Client: The target is thioredoxin from Rikenellaceae.

Target sequence: MSDFDGIIHSERLMLVDFYATWCGACKAMDPTLDRVALAMSDMVTIVRIDTSSASSRELVRRYNIVAVPTLMLFFRGECLWRDSGIVSFDRLRSVIRRNRAISRY

Starting minibinder sequence: GPDGIAFPTPEKNENGEPLLTIEIARDDDEDGKYDFSYRPAGEEEQSYTLTLEEVERKLRSVLSKLSPAARREVLRSFRRFLRR

This is the structural model for those sequences.
């Protein structure tokens, strides 16, 4: 299943990581994303999108991905937060917890 | 922890590869320094360890080969990265 629109219209928070395989900063995010997945799996699901793949070309254009990594947090199809470059675990945790409270209404 | 950002410029060659890729990271070993690298499509990567002022000069030089719109988007994103 690779229908991105279906994925982000979830009743769960969806953290989308736009990355490129040549990108060192993107690889450096792997441990942080692993920590988020382990510590916060009850609050968020992580989705990884390879921007160097031809299959992601439309998504890269749609969301104007000009920098990698770019992280976007979705709920019910709407982007609640985005940021580019390496993002700390503490910042991701704060963003997720803040928006989890909103998503429960 | 590590801090970095990269730019796969939106302009692409006939093979779908970005005409230019740029990577910038704060250097872990030297305070006030950045690791800057770039690779034009089909060419070898060039890498430097630079001060912020040198990064800004080099980035503007490398970006001069892109359209004004692409240049503007990369610079906006880089300035946001610096504020973090």
């Amino acid at each position: 299943m690779s229908d991105f629109d279906g994925i982000i219209h979830s009743e769960r928070l969806m953290l989308v990581d736009f990355y490129a395989t040549w990108c060192g900063a993107c690889k450096a995010m792997d441990p942080t994303l692993d920590r988020v997945a382990l510590a916060m799996s009850d609050m968020v699901t992580i989705v990884r999108i390879d921007t160097s793949s031809a299959s992601s070309r439309e998504l890269v254009r749609r969301y104007n991905i000009v920098a990698v990594p770019t992280l976007m947090l979705f709920f019910r199809g709407e982007c609640l937060w985005r940021d580019s470059g390496i993002v700390s675990f503490d910042r991701l945790r704060s963003v997720i917890r803040r928006n989890r409270a909103i998503s429960r209404y | 922890g590590p801090d970095g950002i990269a730019f796969p410029t939106p302009e692409k060659n006939e093979n779908g590869e970005p005409l230019l890729t740029i990577e910038i990271a704060r250097d872990d070993d030297e305070d006030g320094k950045y690791d800057f690298s770039y690779r034009p499509a089909g060419e070898e990567e060039q890498s430097y360890t630079l001060t912020l002022e040198e990064v800004e000069r080099k980035l503007r030089s490398v970006l001069s080969k892109l359209s004004p719109a692409a240049r503007r988007e990369v610079l906006r994103s880089f300035r946001r990265f610096l504020r973090r």

Consultant: All the structures here are computed, so every effect on binding is a prediction rather than a measurement.

Client: What happens with the binder edits Ile5→Met and Arg76→Ser?

Consultant: The modelled interaction gets much weaker than in the starting design, which remains the parent, meaning the best design so far. Binder Ile5 rests against target Ala67, Ser84 and Gly85, while binder Arg76 has no lasting contact. The variant cannot be placed reliably, but that difference makes the longer, more flexible methionine the likelier cause.

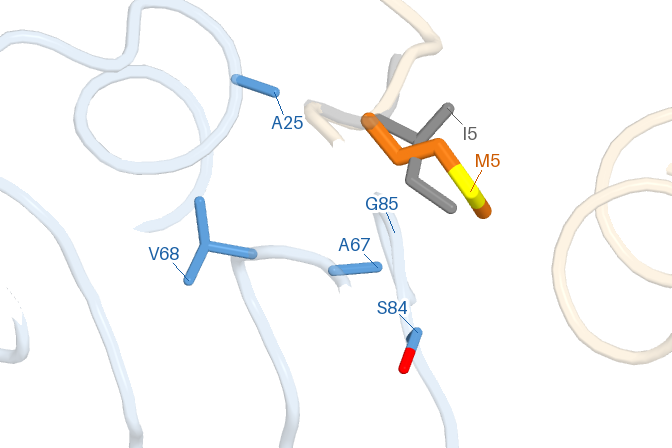
Ile5→Met near target Ala67, Ser84 and Gly85, with the old side chain gray, the new one orange and target residues blue. Dashes in these pictures mark polar contacts in a single prediction; the text goes by what most predictions agree on, which may be fewer bonds.

Client: How about Ile5→Val with Glu23→Ile?

Consultant: This variant is far less likely to bind, by the model, and its position is uncertain. Binder Glu23 normally touches target Trp22 and hydrogen-bonds to the backbone of target Gly24. Isoleucine's side chain cannot make that bond, and valine shortens residue 5 by a carbon, so either edit could contribute.

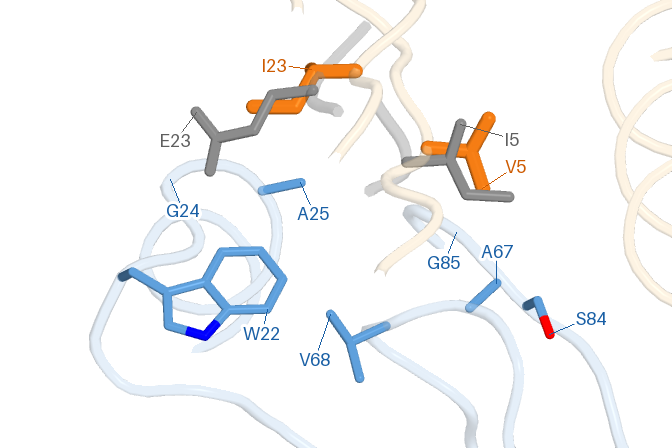
Ile5→Val and Glu23→Ile, with target Trp22, Gly24, Ala67 and Ser84.

Client: And Pro2→Val with Glu23→Tyr?

Consultant: The pair is expected to reduce affinity sharply. In the parent, binder Pro2 leans on target Ile86. Valine may loosen that loop, while tyrosine puts a bulky ring where glutamate meets the target's Gly24 backbone. No dependable structure emerges to distinguish these possibilities.

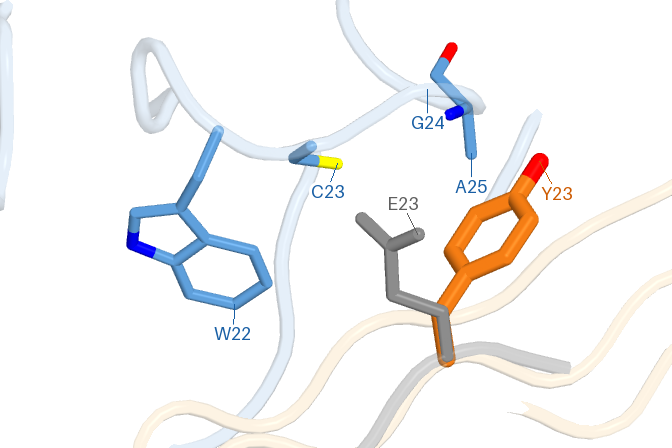
Glu23→Tyr beside target Trp22 and Gly24, with the variant overlaid on the parent's pose.

Client: What do Ile5→Leu and Ala6→Ser do?

Consultant: Together they underperform badly in silico, leaving the new contacts unresolved. Both sit in the binder's first strand, where Ala6 touches target Trp22 and Cys23 and pairs its backbone with target Val68. Leucine branches at a different point from isoleucine and serine adds a hydroxyl, so the pair may disturb a close fit.

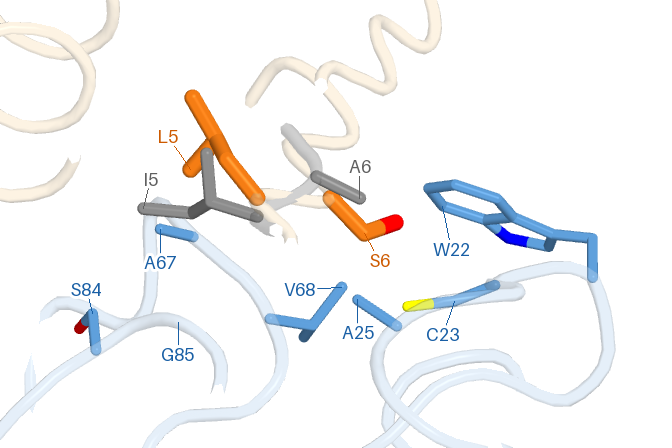
Ala6→Ser and Ile5→Leu superimposed on the parent's pose, near target Trp22, Cys23, Ala67 and Val68.

Client: Suppose Ile5→Leu comes with Gly4→Ala.

Consultant: That is expected to hurt a great deal. Binder Gly4 hydrogen-bonds to target Ile86, backbone to backbone. Alanine can make such a bond, but its methyl group needs room and restricts the chain. With no trustworthy placement for the variant, leucine is an equally plausible cause.

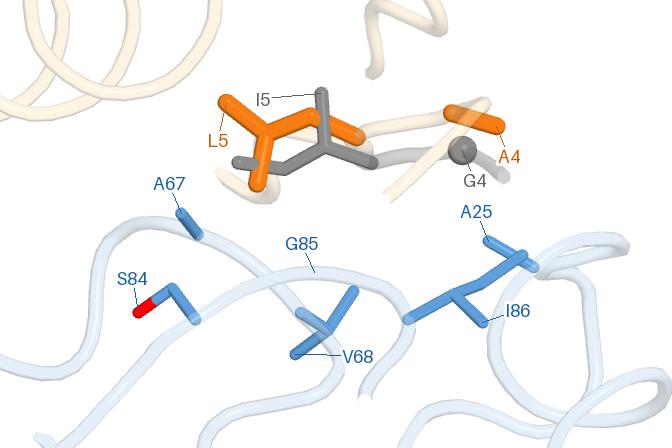
Ile5→Leu and Gly4→Ala alongside target Ala67, Ser84, Gly85 and Ile86.

Client: What about the binder loop edits Gly1→Asn and Asp31→Pro?

Consultant: The modelled interaction weakens greatly. Neither original residue has a steady partner on the target. Binder Asn1 now reaches target Ala28, binder Pro31 stays out of contact, and binder Glu23 stops lying against target Trp22. These small shifts do not readily explain so large a drop.

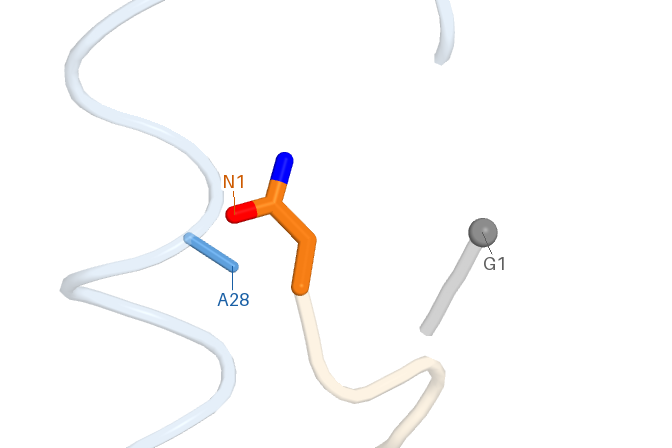
Gly1→Asn near target Ala28, with the parent overlaid on the variant's pose.

Client: How does Ala6→Val with Glu23→Lys fare?

Consultant: By the model, binding becomes much less likely, and no clear arrangement appears. Valine may crowd the spot alanine occupies beside target Trp22 and Cys23. Lysine reverses the charge at binder position 23 and cannot accept a hydrogen bond from the target's backbone as glutamate can.

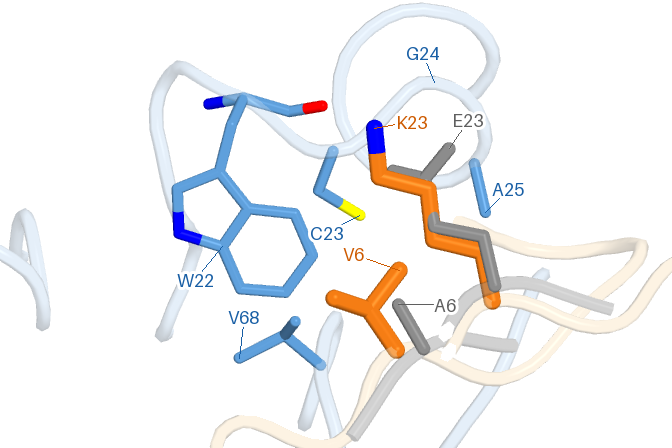
Ala6→Val and Glu23→Lys placed on the parent's pose, with target Trp22, Cys23 and Gly24.

Client: And Ile5→Leu with Thr21→Tyr?

Consultant: This variant underperforms the parent by a wide margin in silico. Binder Thr21, in the second strand, sits against target Trp22, where tyrosine might be too large, though the new contacts are unknown. Leucine at binder position 5 has now fared poorly with three different partners, which casts suspicion on it.

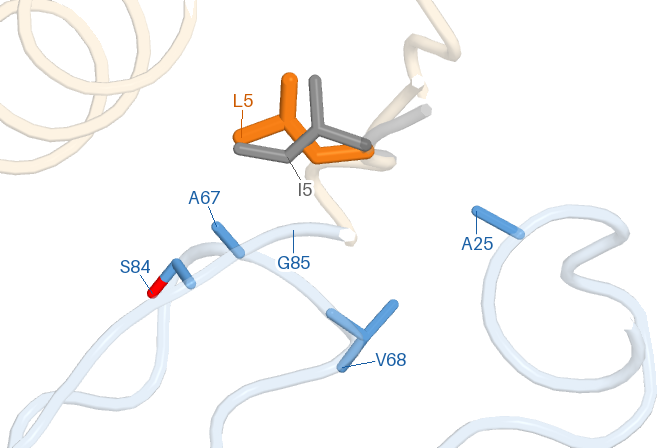
Ile5→Leu among target Ala67, Val68, Ser84 and Gly85.

Client: What comes of Glu73→Phe and Arg84→Trp?

Consultant: They are expected to reduce affinity substantially. Binder Glu73, in the second helix, touches target Val66. The binder's terminal Arg84 forms a salt bridge with target Asp83 and hydrogen-bonds to the backbone of target Ser84 and Ile86. The variant has no settled position, but tryptophan could not keep that charge pairing.

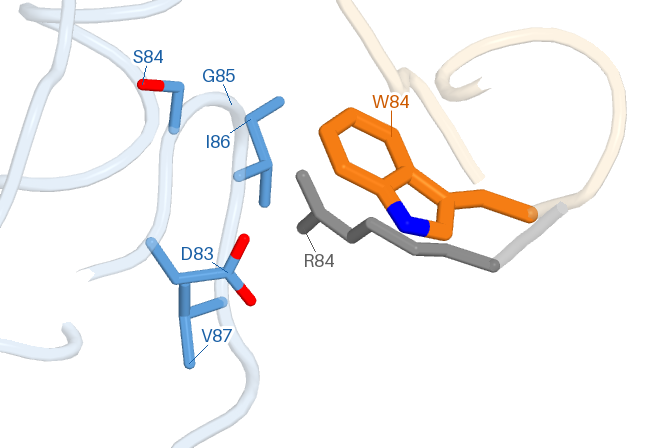
Arg84→Trp beside target Asp83, Ser84 and Ile86.

Client: What about Ile5→Tyr with Glu23→Asp?

Consultant: The modelled interaction is much weaker, and its geometry is uncertain. Aspartate keeps the charge but may be too short to reach target Gly24. Tyrosine may not fit where isoleucine meets target Ala67, Ser84 and Gly85.

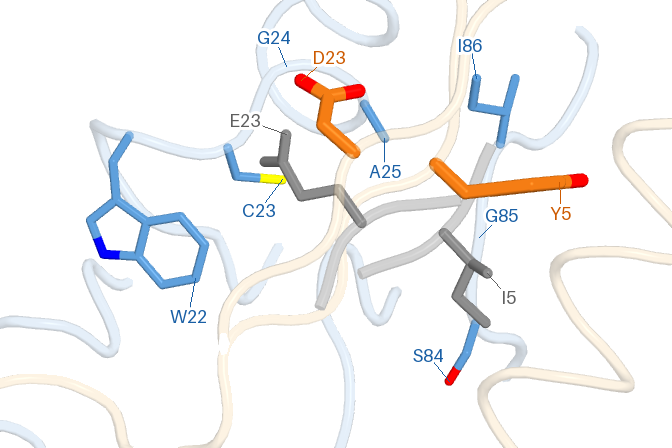
Ile5→Tyr and Glu23→Asp, with target Trp22, Gly24, Ser84 and Gly85.

Client: How do Ala6→Ser and Pro8→Phe fare?

Consultant: This variant outperforms the parent in silico, and both edits carry forward. Binder Pro8 touches target Trp22, Ala67 and Val68. Phenylalanine gives up Ala67, keeps the others and extends to target Thr51, Val60, Ile65 and Val66. It also forms a backbone hydrogen bond with target Val66. Its ring plausibly fills this largely hydrophobic patch, and unlike proline it has a backbone NH for strand pairing.

Binder Ser6 keeps the Trp22 contact and Val68 backbone bond with the target, but rests against Val68 instead of Cys23. Elsewhere, binder Ala69 gains a backbone hydrogen bond to target Asn64, binder Glu73 a salt bridge with target Arg82, and binder Val74 a contact with target Val66. The gain belongs to the edits as a pair.

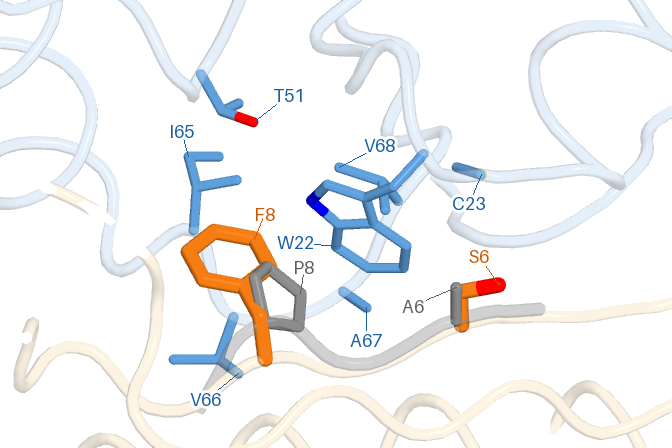
Pro8→Phe and Ala6→Ser amid target Trp22, Thr51, Ile65, Val66 and Val68.

Client: On this new parent, what do Phe8→Asn and Ala69→Leu do?

Consultant: They make binding far less likely, by the model. Small, polar asparagine probably cannot cover the patch that phenylalanine occupies. Leucine adds bulk where the binder's helix approaches target Asn64. The variant's placement is too uncertain to confirm either idea.

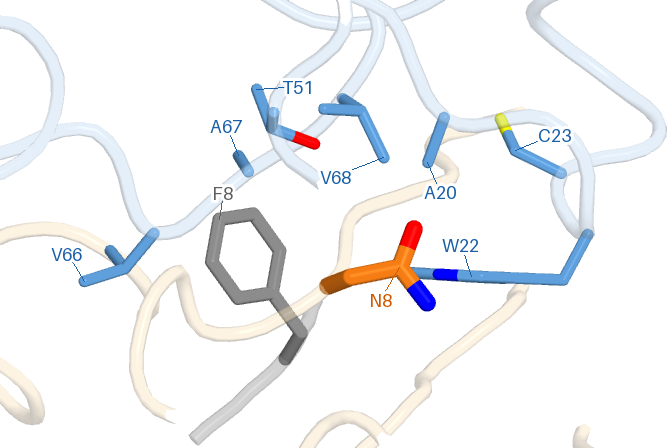
Phe8→Asn overlaid on the parent's pose, near target Trp22, Thr51, Val66 and Val68.

Client: And Gly4→His with Ile5→Tyr?

Consultant: That combination is expected to hurt severely, and it yields no reliable complex. It puts two rings where the binder's strand runs close along target Gly85 and Ile86, so crowding may prevent the backbones from pairing.

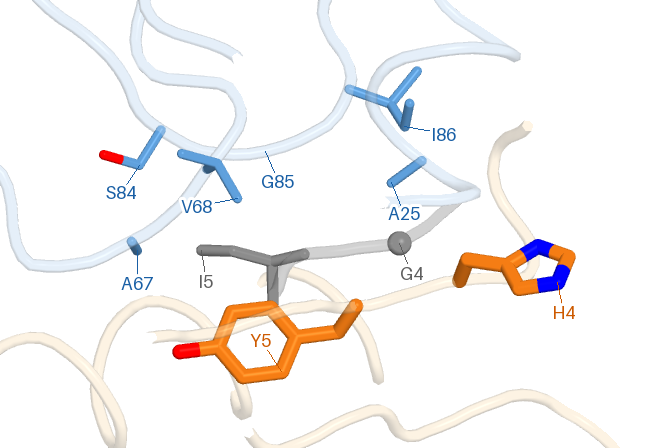
Ile5→Tyr and Gly4→His next to target Ala67, Gly85 and Ile86.

Client: What happens with Ile5→Ser and Arg80→Phe?

Consultant: The variant falls far below the parent in silico. Serine offers little of isoleucine's nonpolar surface to target Ala67. In this parent, binder Arg80 forms a salt bridge with target Asp83 while lying near the like-charged target Arg91. Phenylalanine would remove both the attraction and the repulsion, although the resulting contacts cannot be read.

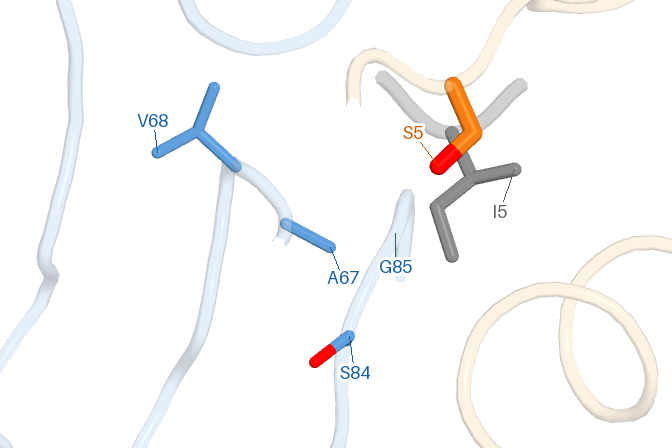
Ile5→Ser with target Ala67, Val68, Ser84 and Gly85.

Client: What about Ser6→Ala with Thr21→Glu?

Consultant: Predicted affinity is about unchanged, so the parent stays. Binder Ala6 regains target Cys23 and keeps the backbone bond to target Val68. Binder Glu21 still touches target Trp22 and adds a hydrogen bond to it, while binder Glu23 picks up target Cys23. Serine looks dispensable, which points to binder Phe8 for the earlier gain, unless the new glutamate masks a loss.

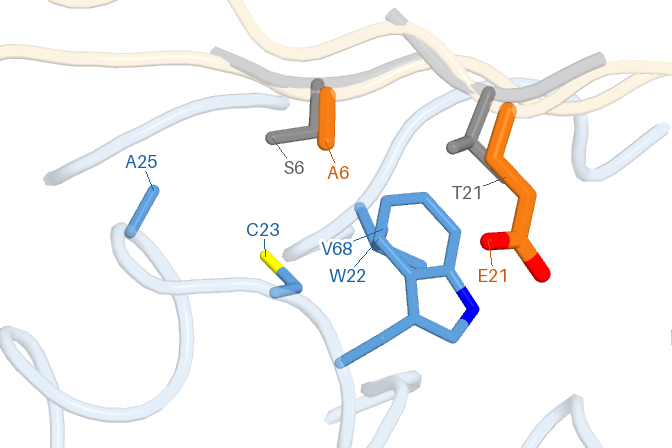
Ser6→Ala and Thr21→Glu near target Trp22, Cys23 and Val68.

Client: And Gly16→Asn with Arg80→Asn?

Consultant: These edits are expected to enhance affinity, and the variant becomes the parent. Binder Gly16, in a loop, has no steady contact, whereas asparagine hydrogen-bonds to the backbone of target Ser52 and rests against target Ala54. Binder Asn80 only grazes target Asp83, giving up the salt bridge, and binder Arg84 loses its bond to target Ile86. The new loop contact, relief of repulsion from target Arg91, or both may outweigh those losses.

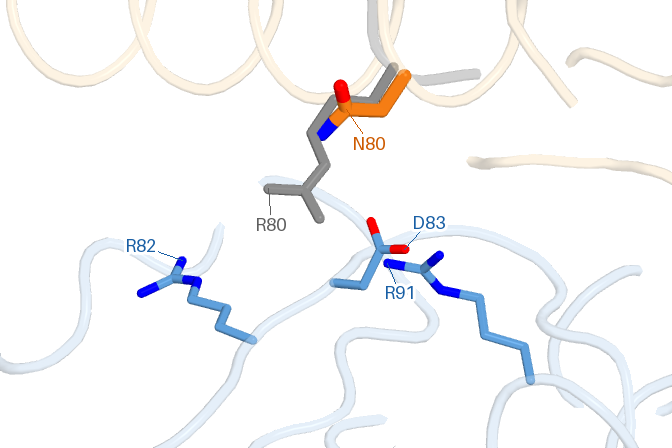
Arg80→Asn with target Arg82, Asp83 and Arg91.

Client: How does Pro2→Arg with Ile5→Met compare?

Consultant: The modelled interaction gets far weaker. Binder Pro2 touches target Ala28 in this parent, while arginine merely brushes target Ile86. Methionine keeps isoleucine's partners, but binder Glu23 loses its packing with target Trp22, and binder Ala69 its bond to target Asn64. Binder Arg84 gains contact with target Gly85 and a bond to target Ile86. The binder may be shifting into a poorer overall fit.

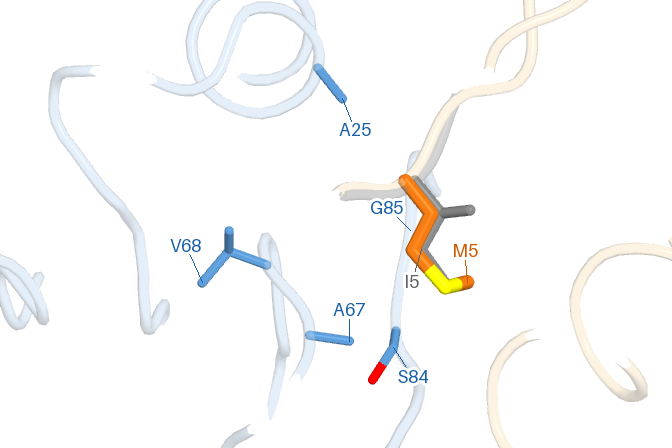
Ile5→Met beside target Ala67, Ser84 and Gly85.

Client: What do Gly4→Tyr and Arg84→Tyr do?

Consultant: They underperform heavily in silico, with no convincing bound arrangement. One tyrosine may obstruct the backbone pairing with target Ile86, and the other cannot replace arginine's salt bridge with target Asp83.

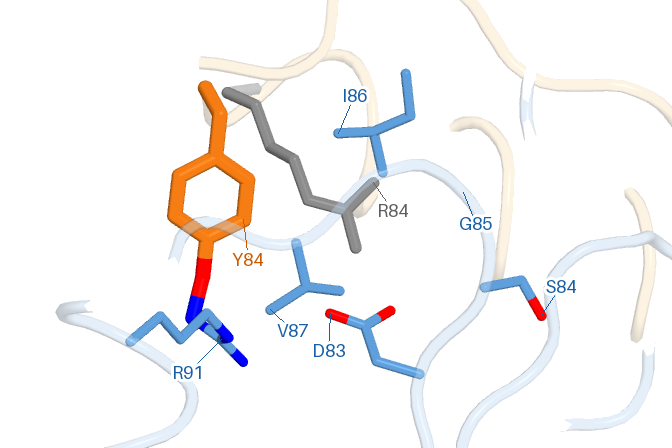
Arg84→Tyr near target Asp83, Ser84, Ile86 and Arg91.

Client: And Pro2→Arg with Asp35→Asn?

Consultant: By the model, this variant is about as likely to bind as the parent, which is kept. Binder Arg2 trades proline's contact with target Ala28 for glancing touches there and at target Ile86. Binder position 35, in the third strand, has no steady contact either way. Arginine thus seems tolerated, implicating Ile5→Met in their earlier pairing.

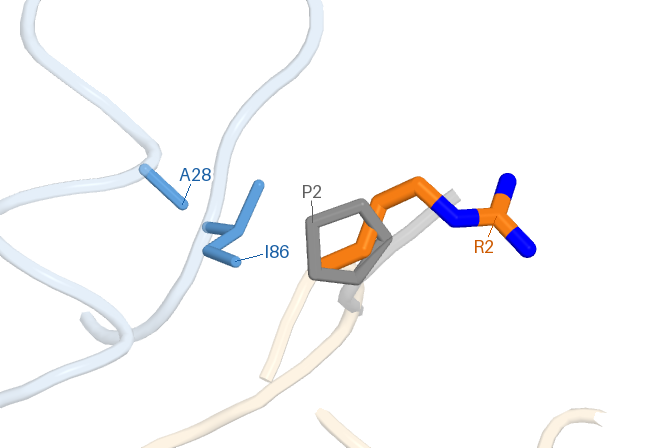
Pro2→Arg with target Ala28 and Ile86.

Client: Which design is best overall?

Consultant: The one carrying Ala6→Ser, Pro8→Phe, Gly16→Asn and Arg80→Asn, which far outperforms the start in silico and has a confidently predicted interface.

Final sequence: GPDGISFFTPEKNENNEPLLTIEIARDDDEDGKYDFSYRPAGEEEQSYTLTLEEVERKLRSVLSKLSPAARREVLRSFRNFLRR

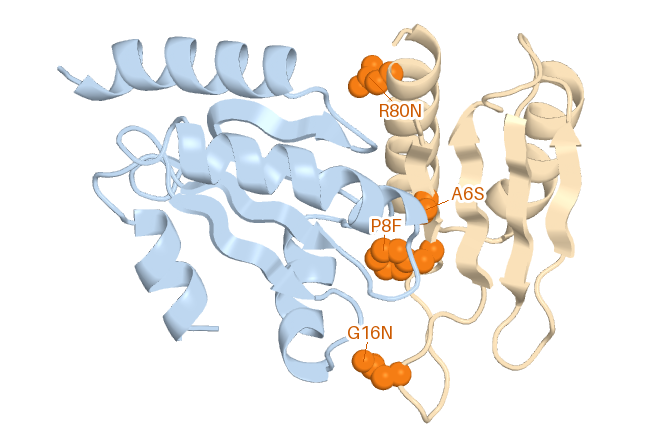
The final complex, with the target pale blue, the binder pale orange and side chains that differ from the start as orange spheres.

Client: So what does this target want from a binder?

Consultant: The predictions favor a binder strand whose backbone pairs with target Ile86, Val68 and Val66. Along it, they favor glycine at position 4, isoleucine at 5, a small alanine or serine at 6, and phenylalanine at 8 to cover the hydrophobic patch around target Trp22, Ile65 and Val66.

Around that strand, they favor binder Asn16 and Glu23 bonding to the target's backbone, binder Glu73 and Arg84 pairing with target Arg82 and Asp83 respectively, and neutral asparagine at binder position 80, where arginine lies near target Arg91.

They argue against enlarging binder Gly4, replacing Ile5 even with a similar side chain, putting a small polar residue at position 8, or giving up binder Glu23 or Arg84. Since the edits all come in pairs, each single-position preference remains an inference.